Side-chain substitutions in an antibody Fv designed against a Neobacillus thermonuclease family protein

The target is a thermonuclease family protein from Neobacillus, possibly a single domain of it.

Target sequence: MGIHAKTNDWRCDHRSIDAACVSSSTKPYTRKSSRSTDRCCAPQSRDVIQKNVDSNPSDQVPVSLVETIDGDTLKVKYNRKTEAVGYLLVDTPESKKPGMCVQPYAKEAYFRNKQLLEGGKVTIEFEKGRMRDSYGRLLAYVYVDGKSVQETLLQEGFARVAYIMYPPYKYLRLFKEEENQAKKRKVNVWSRPNYVIDRGFEGCEP

Starting Fv, with VH and VL each numbered sequentially: VH: QVQLQQSGAELMKPGASVKISCKATGYIFTFYSMEWVKQRPGHGLEWIGEIYPANGKTNYNEKFKGKATFTADTSSNTAYMQLSSLTSEDSAVYYCARFPRFSPHSVMYWGQGTSVTVSS VL: DIKMTQSPSSMYASLGERVTITCKASQDFGFFVSWFQQKPGKSPKTLIYRAFLLEDGVPSRFSGSGSGQDYSLTISSLEYEDMGIYYCLQDGVLMLTFGSGTKLEIK

The predicted pose of the binder on its target:
Amino acid sequence: MGIHAKTNDWRCDHRSIDAACVSSSTKPYTRKSSRSTDRCCAPQSRDVIQKNVDSNPSDQVPVSLVETIDGDTLKVKYNRKTEAVGYLLVDTPESKKPGMCVQPYAKEAYFRNKQLLEGGKVTIEFEKGRMRDSYGRLLAYVYVDGKSVQETLLQEGFARVAYIMYPPYKYLRLFKEEENQAKKRKVNVWSRPNYVIDRGFEGCEP
Amino acid sequence: QVQLQQSGAELMKPGASVKISCKATGYIFTFYSMEWVKQRPGHGLEWIGEIYPANGKTNYNEKFKGKATFTADTSSNTAYMQLSSLTSEDSAVYYCARFPRFSPHSVMYWGQGTSVTVSS
Amino acid sequence: DIKMTQSPSSMYASLGERVTITCKASQDFGFFVSWFQQKPGKSPKTLIYRAFLLEDGVPSRFSGSGSGQDYSLTISSLEYEDMGIYYCLQDGVLMLTFGSGTKLEIK
């Protein structure tokens, strides 16, 4: 998804596994072995690692966090390469894009994303079909100890659902319902009237 | 392909113990909890508890504490449930199920079931 | 007390009819609700997970809906193969809880 082009209201069209997925209330696993299996880490050659369209439910793959870029983008080491990761289906306010003002809640979204990622083991999951955008960045669902970062950002009102370029997306309905709950509770980005719009976020910090 | 193969039917006497196995293939055994579920005719589905094979942690439904004991063998990718002090109330089909708890993809995949019959 | 109140306990419906089965949760489980189908002599099969998401290989006539404490499973047009017992499950807390089941028969 073209998550990095937030003010353009574009949907990303470049756009979709040994990992454990266990809730944050239990330790999912202590395994050390999966990083180099040919299926999970290395041998798939489309953009290096391309998943088949028939994803297995256990398709989370481990990555190493390198850097948190903003509220919906990070850098990881994946198959021994540093890769940018754009978060599938979510958009957060922008703070560092050249030529743009800082949007309200952009720094809060960045900080919350960073805080979540520092708490445990990071894994990613691809959507069916496409793994990368046209600029070579990974497009993924992001997890810490099996708990979805996208769901947390939506539930806490730091993100909107966005970048719906090539449905179906396996978690789209779930993410939209979680967004709707945050909107009803008027949390964070939703506390500002007319701030969240179809194309992104309307306004600047003073 | 995820597959959970359970041990065969058991005919038991009251007061005995039985151990049911659940062999997992098609996924990494230590990545997910294994759930155990009881089904008696007319009583629906009843959660017994779970084990996390990676560290052996267990959580039991209070109703089954002292009745059921879970273990897991990571070298054979097999989970076990032992039922002790069997009575006629323990006659049921018992399922194992793999479950990625608290996940956006929290899909339960079930074994074929093991029938336990306790007869006097 | 953690409970999933499922209704109806049984029902008859005609082929092609829209069927709705409900579960009322004792608390908000954060969309951690699943629906299963069980045919005689078979293990349960996941139809819907996370309240809304359709499992791979499940016909699109099945759908889930709900929020808060009220959840439902809908079959948009009943087919003969849909006979069986349906269960809801909550997994939003440590203890898993199933609904009591709904037996669906075709008249």
């Amino acid at each position: 998804m073209g998550i990095h082009a937030k003010t353009n209201d574009w949907r990303c069209d470049h756009r979709s596994i040994d990992a454990a997925c266990v809730s944050s209330s239990t330790k999912p696993y202590t395994r050390k072995s999966s990083r180099s299996t040919d299926r999970c880490c290395a041998p798939q050659s489309r953009d290096v690692i391309q998943k088949n369209v028939d994803s297995n439910p256990s398709d989370q793959v481990p990555v190493s966090l390198v850097e948190t870029i903003d509220g919906d983008t990070l850098k990881v080491k994946y198959n021994r390469k540093t890769e940018a990761v754009g978060y599938l289906l979510v958009d957060t306010p922008e703070s560092k894009k050249p030529g743009m003002c800082v949007q309200p809640y952009a720094k809060e979204a960045y900080f919350r994303n960073k805080q979540l990622l520092e708490g445990g083991k990071v894994t990613i999951e691809f959507e069916k079909g496409r793994m990368r955008d046209s600029y070579g960045r990974l497009l993924a669902y992001v997890y810490v100890d099996g708990k979805s970062v996208q769901e947390t950002l939506l539930q806490e009102g730091f993100a909107r659902v966005a970048y719906i370029m090539y449905p179906p997306y396996k978690y789209l309905r779930l993410f939209k319902e979680e967004e709707n709950q945050a909107k009803k509770r008027k949390v964070n980005v939703w506390s500002r009237p007319n701030y969240v719009i179809d194309r992104g976020f309307e306004g600047c910090e003073p | 392909q995820v597959q959970l193969q359970q041990s065969g039917a058991e005919l038991m006497k009251p007061g005995a113990s039985v151990k049911i196995s659940c062999k997992a293939t098609g996924y990494i055994f230590t990545f997910y909890s294994m759930e155990w579920v009881k089904q008696r005719p007319g009583h629906g589905l009843e959660w017994i508890g779970e084990i996390y094979p990676a560290n052996g942690k267990t959580n039991y439904n209070e109703k089954f504490k002292g009745k059921a004991t879970f273990t897991a063998d990571t070298s054979s990718n097999t989970a076990y449930m032992q039922l002790s002090s069997l009575t006629s109330e323990d006659s049921a089909v018992y399922y194992c199920a793999r479950f990625p708890r608290f996940s956006p993809h929290s899909v339960m995949y079930w074994g074929q079931g093991t029938s336990v019959t306790v007869s006097s | 007390d953690i409970k999933m109140t499922q209704s109806p306990s049984s029902m008859y419906a005609s082929l092609g009819e829209r069927v709705t089965i409900t579960c009322k949760a004792s608390q908000d489980f954060g969309f951690f609700v699943s629906w299963f189908q069980q045919k005689p002599g078979k293990s349960p099969k996941t139809l819907i997970y996370r309240a809304f998401l359709l499992e791979d290989g499940v016909p699109s006539r099945f759908s889930g809906s709900g929020s808060g404490q009220d959840y439902s499973l809908t079959i948009s047009s009943l087919e003969y193969e849909d006979m069986g017992i349906y269960y809801c499950l909550q997994d939003g807390v440590l203890m898993l809880t199933f609904g009591s089941g709904t037996k669906l028969e075709i008249k």

All structures and binding outcomes described here come from computational prediction and have not been measured.

Step 1. The first substitution is VH F102→Y in CDR-H3, where the phenylalanine only grazes target G146. Predicted binding is much weaker. The variant has no reliable placement on the target, so its contacts cannot be read. Tyrosine adds only a hydroxyl, and the faint original contact does not explain so large an effect. The starting design remains the parent sequence.

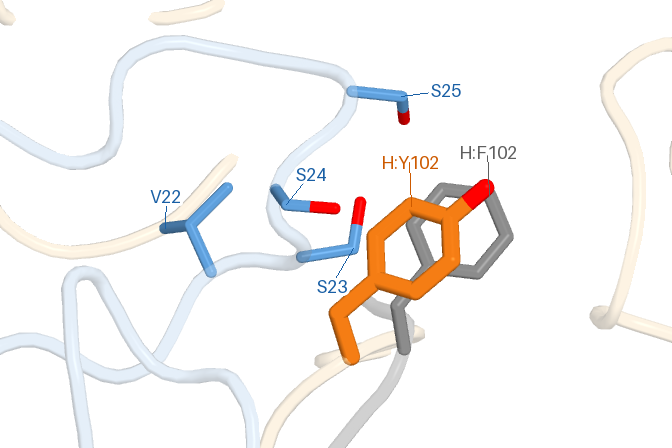
VH F102→Y with target V22, S23, S24 and S25, showing the old side chain in gray, the new one in orange and target residues in blue. Each close-up shows one of several predicted models, with close polar atoms joined by dashes; the discussion ignores those that don't recur across predictions.

Step 2. VH R101→D in CDR-H3 is combined with VL D56→W in CDR-L2. The arginine makes no consistent target contact, and the aspartate just brushes target S55. The pair is computed to be highly unfavorable, and no dependable complex emerges. One substitution reverses a charge and the other trades a charge for a bulky ring, but their effects cannot be separated.

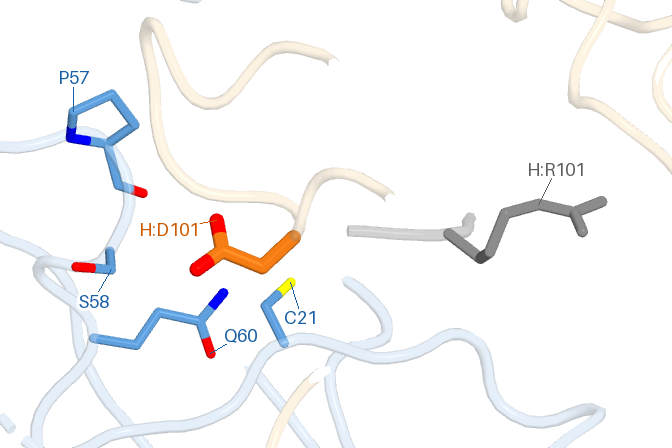
VH R101→D with target C21, P57, S58 and Q60.

Step 3. VH R101→F is paired with the framework substitution VL Y49→W. Neither original residue touches the target steadily. The modelled interface deteriorates sharply, leaving the binding position uncertain. Lost contacts cannot account for this, although either residue might help to shape the neighboring loops.

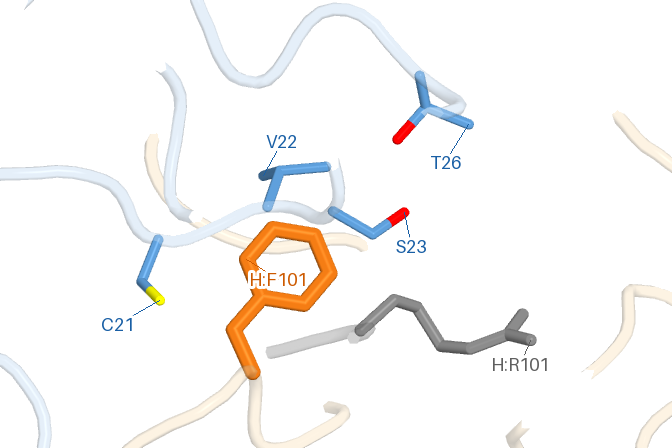
VH R101→F with target C21, V22, S23 and T26.

Step 4. VH F31→D in CDR-H1 accompanies VL F52→Y in CDR-L2. VH F31 has no stable contact, whereas VL F52 lies against R173, L174 and E177 on a target helix. The combination is predicted to be very damaging and yields no trustworthy pose. A hydroxyl may be awkward against that helix, but the new aspartate could also be responsible.

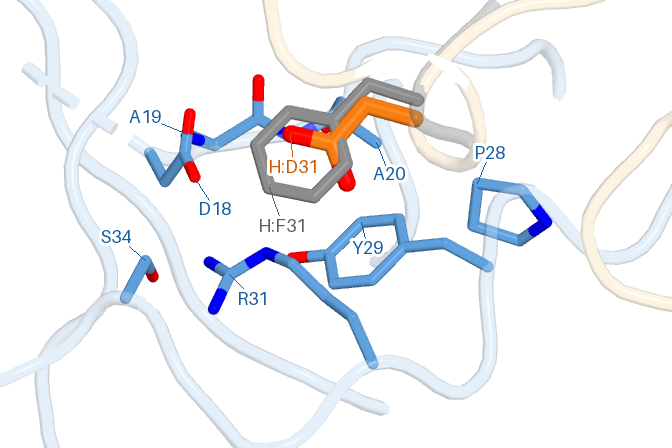
VH F31→D with target D18, A19, A20, P28, Y29, R31 and S34.

Step 5. The noncontacting VH F31 is changed again, as F31→S, together with VL L53→I in CDR-L2, where the leucine rests on target L174. Predicted binding is far weaker, with no well-defined complex. Isoleucine keeps the hydrophobic character but branches nearer the backbone, which might spoil the fit. The loss of the VH ring is an equally open explanation.

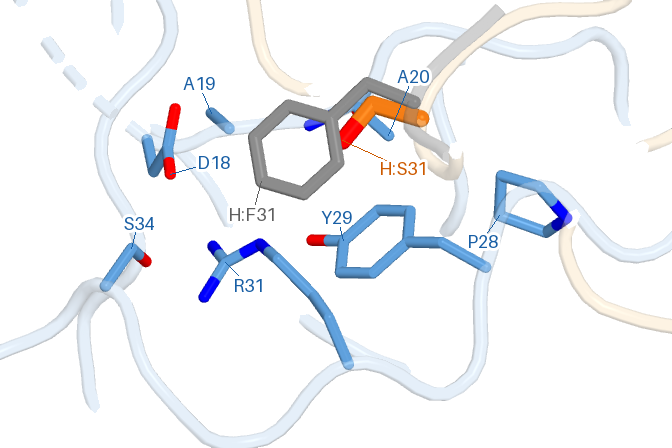
VH F31→S with target D18, A19, A20, P28, Y29, R31 and S34.

Step 6. VH H105→N alters a CDR-H3 residue that packs against target P57 and Y171. This substitution is computed to be strongly unfavorable, and the Fv can no longer be placed with confidence. Asparagine can mimic some of histidine's hydrogen bonding but lacks its ring, so the flat packing surface is probably what matters.

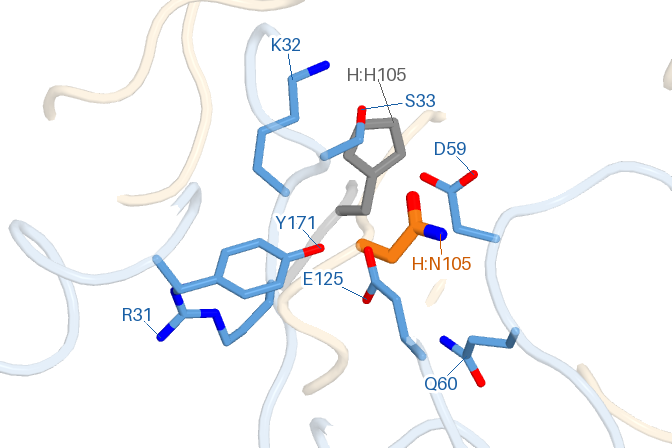
VH H105→N with target R31, K32, S33, D59, Q60, E125 and Y171.

Step 7. VH F31→L is made together with VH P104→L in CDR-H3. F31 has no steady partner, while P104 sits against target Y143, S148 and Y171. The modelled interface improves greatly. The pose shifts, and L104 keeps the proline's partners while also reaching Y141, E151 and F175. Leucine appears to fill this largely aromatic pocket between strand and helix residues more fully. VH L31 still makes no regular contact, so L104 is the likelier contributor, though neither substitution is tested alone. Both enter the parent sequence.

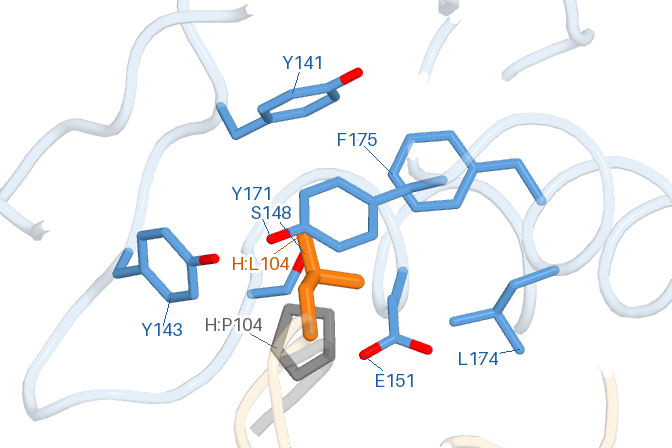
VH P104→L with target Y141, Y143, S148, E151, Y171, L174 and F175.

Step 8. VH L104→N replaces the leucine that packs against target Y141, Y143, S148, E151, Y171 and F175. Predicted binding is much weaker than for the parent sequence. In a shifted pose, asparagine forms hydrogen bonds to Y143 and S148 and packs against Y143, Y171 and F175, but loses Y141 and E151. The two side chains are similar in size, which suggests that hydrogen bonds here do not make up for lost hydrophobic packing. Leucine stays.

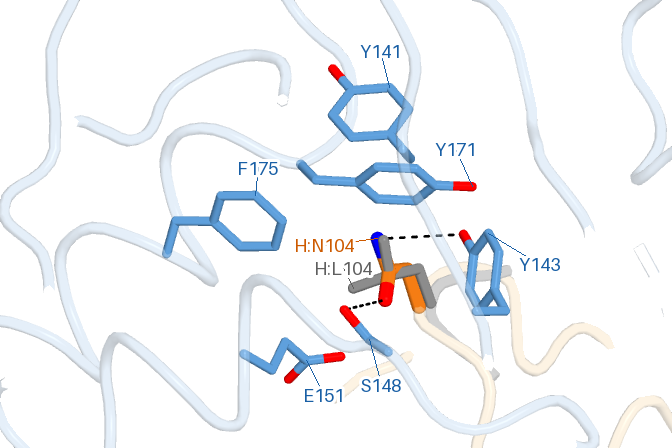
VH L104→N with target Y141, Y143, S148, E151, Y171 and F175.

Step 9. VH P100→K changes a CDR-H3 proline that has no lasting target contact. The substitution is predicted to be advantageous. The lysine packs against target Q60, and elsewhere in the same target loop VH L31 gains contact with D59 and VH H105 with S58. No salt bridge to the lysine appears, so the benefit may come from its reach, or from freeing the backbone of proline's constraint. K100 joins the parent sequence.

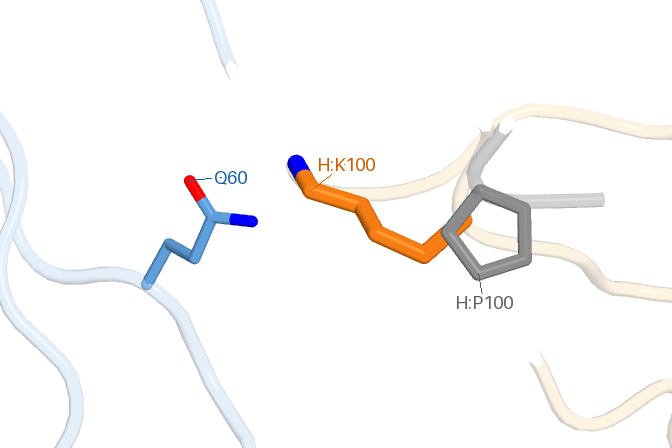
VH P100→K with target Q60.

Step 10. VL F52→E replaces the ring that lies on target R173, L174 and E177. The modelled interface deteriorates severely, and no credible pose remains. Although glutamate could in principle pair with R173, it removes the hydrophobic cover from L174 and brings a like charge toward E177. This helix face seems to suit a nonpolar ring, consistent with step 4.

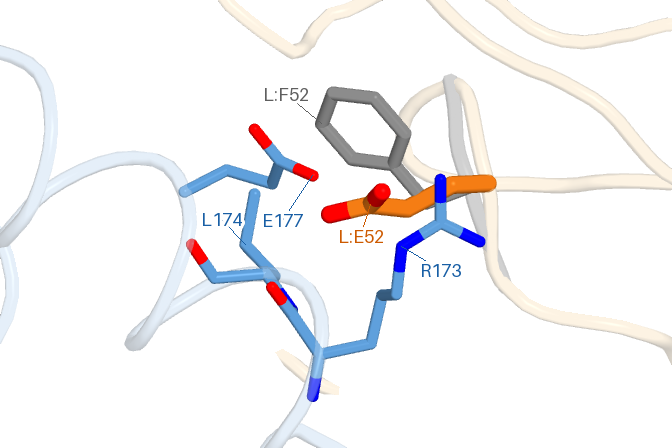
VL F52→E with target R173, L174 and E177.

Step 11. VL F31→Y in CDR-L1 modifies a ring that contacts target L174, E177, E178 and Q181. The substitution is predicted to be tolerated, with essentially no change in binding. Tyrosine retains L174 and E178 but gives up E177 and Q181, suggesting that the retained contacts are the more important ones. With nothing gained, the parent sequence keeps phenylalanine.

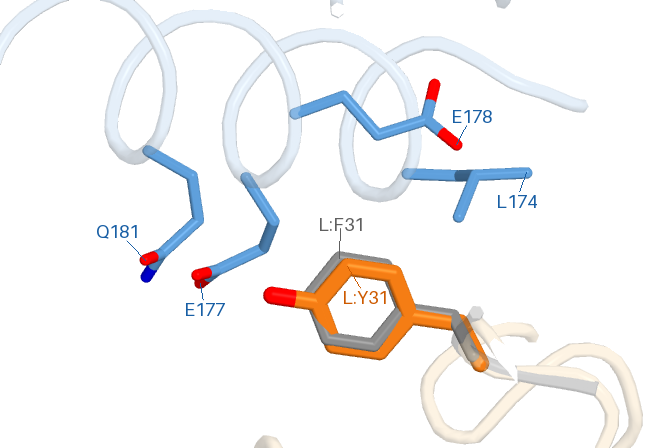
VL F31→Y with target L174, E177, E178 and Q181.

Step 12. VH L104→V is combined with VL L53→T. L104 fills the aromatic pocket and makes a backbone hydrogen bond to target Y143, while L53 now touches target Y171 as well as L174. Together the substitutions are computed to be highly unfavorable. The pose moves, and valine packs only against Y143, E151 and Y171. Threonine leaves the leucine's partners for target K170, packing against it and hydrogen bonding to its backbone. VH L31 and H105 also lose their packing contacts. Both new side chains are probably too short, though their shares of the loss are unknown.

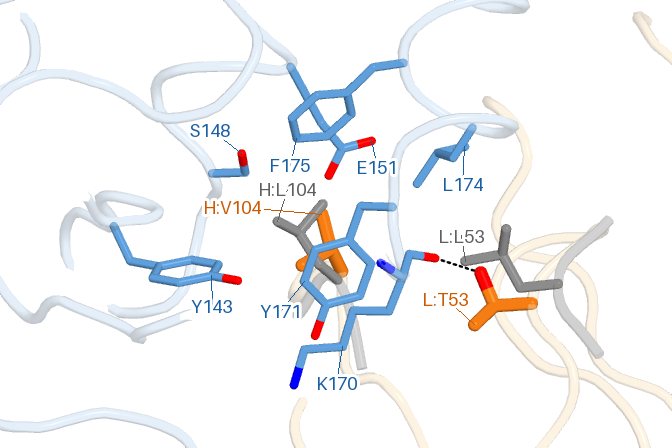
VH L104→V and VL L53→T with target Y143, S148, E151, K170, Y171, L174 and F175.

Step 13. VH H105→P is paired with VL L53→I. The histidine contacts target S58 and Y171, and the leucine contacts Y171 and L174. Predicted binding is far weaker. In the altered pose, proline touches Y143 instead, and isoleucine keeps Y171 but exchanges L174 for K170. VH L31 and Y32 lose their respective packing and hydrogen bond with target D59, and VH L104 loses Y141. Removing the histidine ring may again be costly, as in step 6, but isoleucine may contribute too.

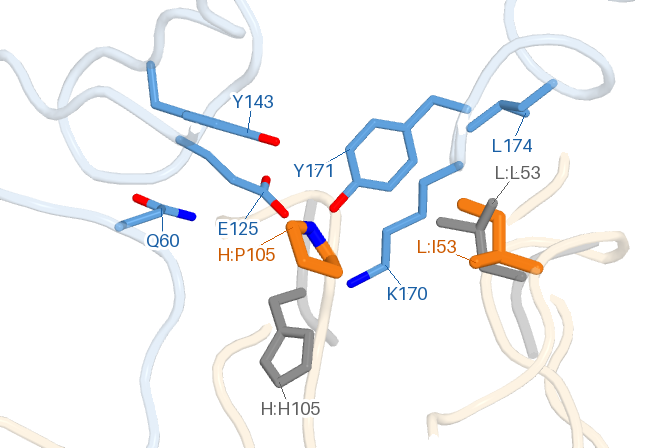
VH H105→P and VL L53→I with target Q60, E125, Y143, K170, Y171 and L174.

Step 14. VH I28→R in CDR-H1 accompanies VL R50→S in CDR-L2. I28 only skims target D59, whereas R50 forms salt bridges with target E151 and E178 and packs against L174. The pair is predicted to be severely damaging and gives no reliable complex. Serine has neither the charge nor the length to bridge the glutamates, making it the more plausible cause, although it is not tested separately.

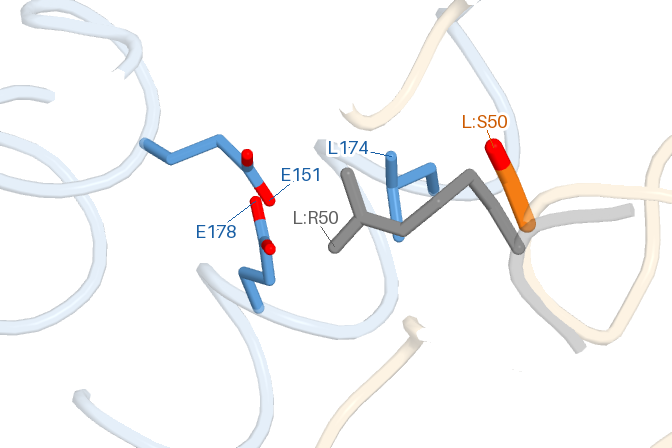
VL R50→S with target E151, L174 and E178.

Step 15. VH F102→Y returns, this time with VL F32→D in CDR-L1. F102 lightly touches target G146 and K147, and F32 lightly touches target E151. The modelled interface deteriorates greatly. Tyrosine extends its glancing contacts to S148 and E151, while aspartate has no steady partner. VH R98 gains a salt bridge to target D59 and VH K100 a hydrogen bond to Q60. However, VH L31 loses D59, VH H105 loses S58, and the backbone hydrogen bond from VL G64 to target R173 disappears. Repulsion between the aspartate and E151 is possible, but the tyrosine was already unfavorable alone in step 1.

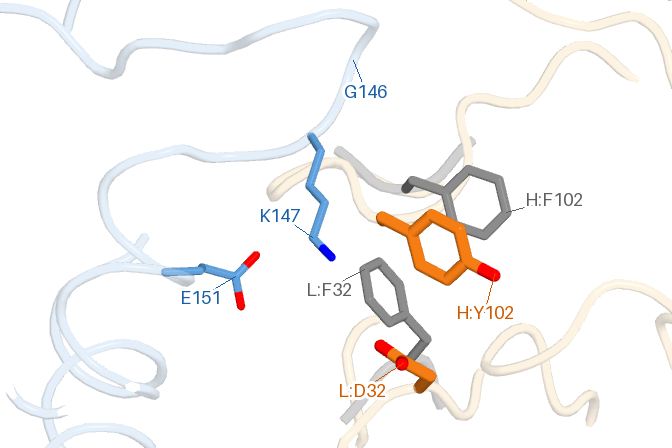
VH F102→Y and VL F32→D with target G146, K147 and E151.

The best design is the parent sequence established in step 9, carrying VH F31→L, P100→K and P104→L. Its interface is modelled with confidence, and its predicted binding is much stronger than that of the starting Fv.

Final sequence: VH: QVQLQQSGAELMKPGASVKISCKATGYIFTLYSMEWVKQRPGHGLEWIGEIYPANGKTNYNEKFKGKATFTADTSSNTAYMQLSSLTSEDSAVYYCARFKRFSLHSVMYWGQGTSVTVSS VL: DIKMTQSPSSMYASLGERVTITCKASQDFGFFVSWFQQKPGKSPKTLIYRAFLLEDGVPSRFSGSGSGQDYSLTISSLEYEDMGIYYCLQDGVLMLTFGSGTKLEIK

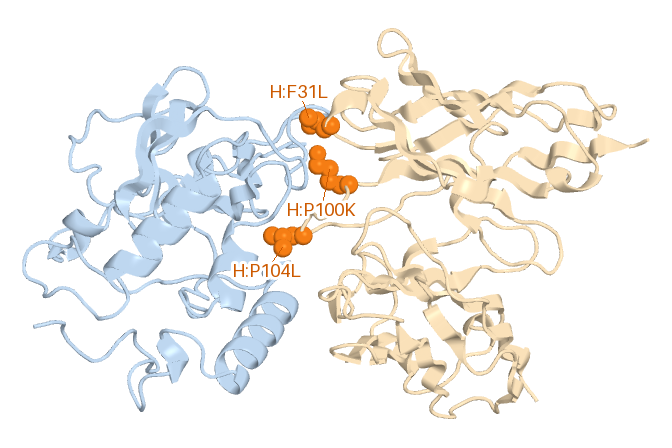
The final complex, with the target in pale blue, the Fv in pale orange and the side chains that differ from the start as orange spheres.

Against this target, the predictions favor a hydrophobic side chain with leucine's reach at VH 104, in the pocket formed by target Y141, Y143, S148, E151, Y171 and F175. Beside it they favor the histidine ring at VH 105, spanning target S58 and Y171. Lysine at VH 100 is preferred to proline and contacts target Q60, while VH L31 and Y32 engage target D59.

On the target helix around L174, the predictions favor phenylalanine at VL 52 and accept phenylalanine or tyrosine at VL 31. They also support keeping leucine at VL 53 and arginine at VL 50, which bridges target E151 and E178, although that evidence comes only from paired substitutions. The changes they argue against are a polar or shorter residue at VH 104, removal of the histidine at VH 105, an acidic residue at VL 52 and tyrosine at VH 102. Added hydrogen bonds or salt bridges bring no predicted net benefit in the variants that give up existing packing.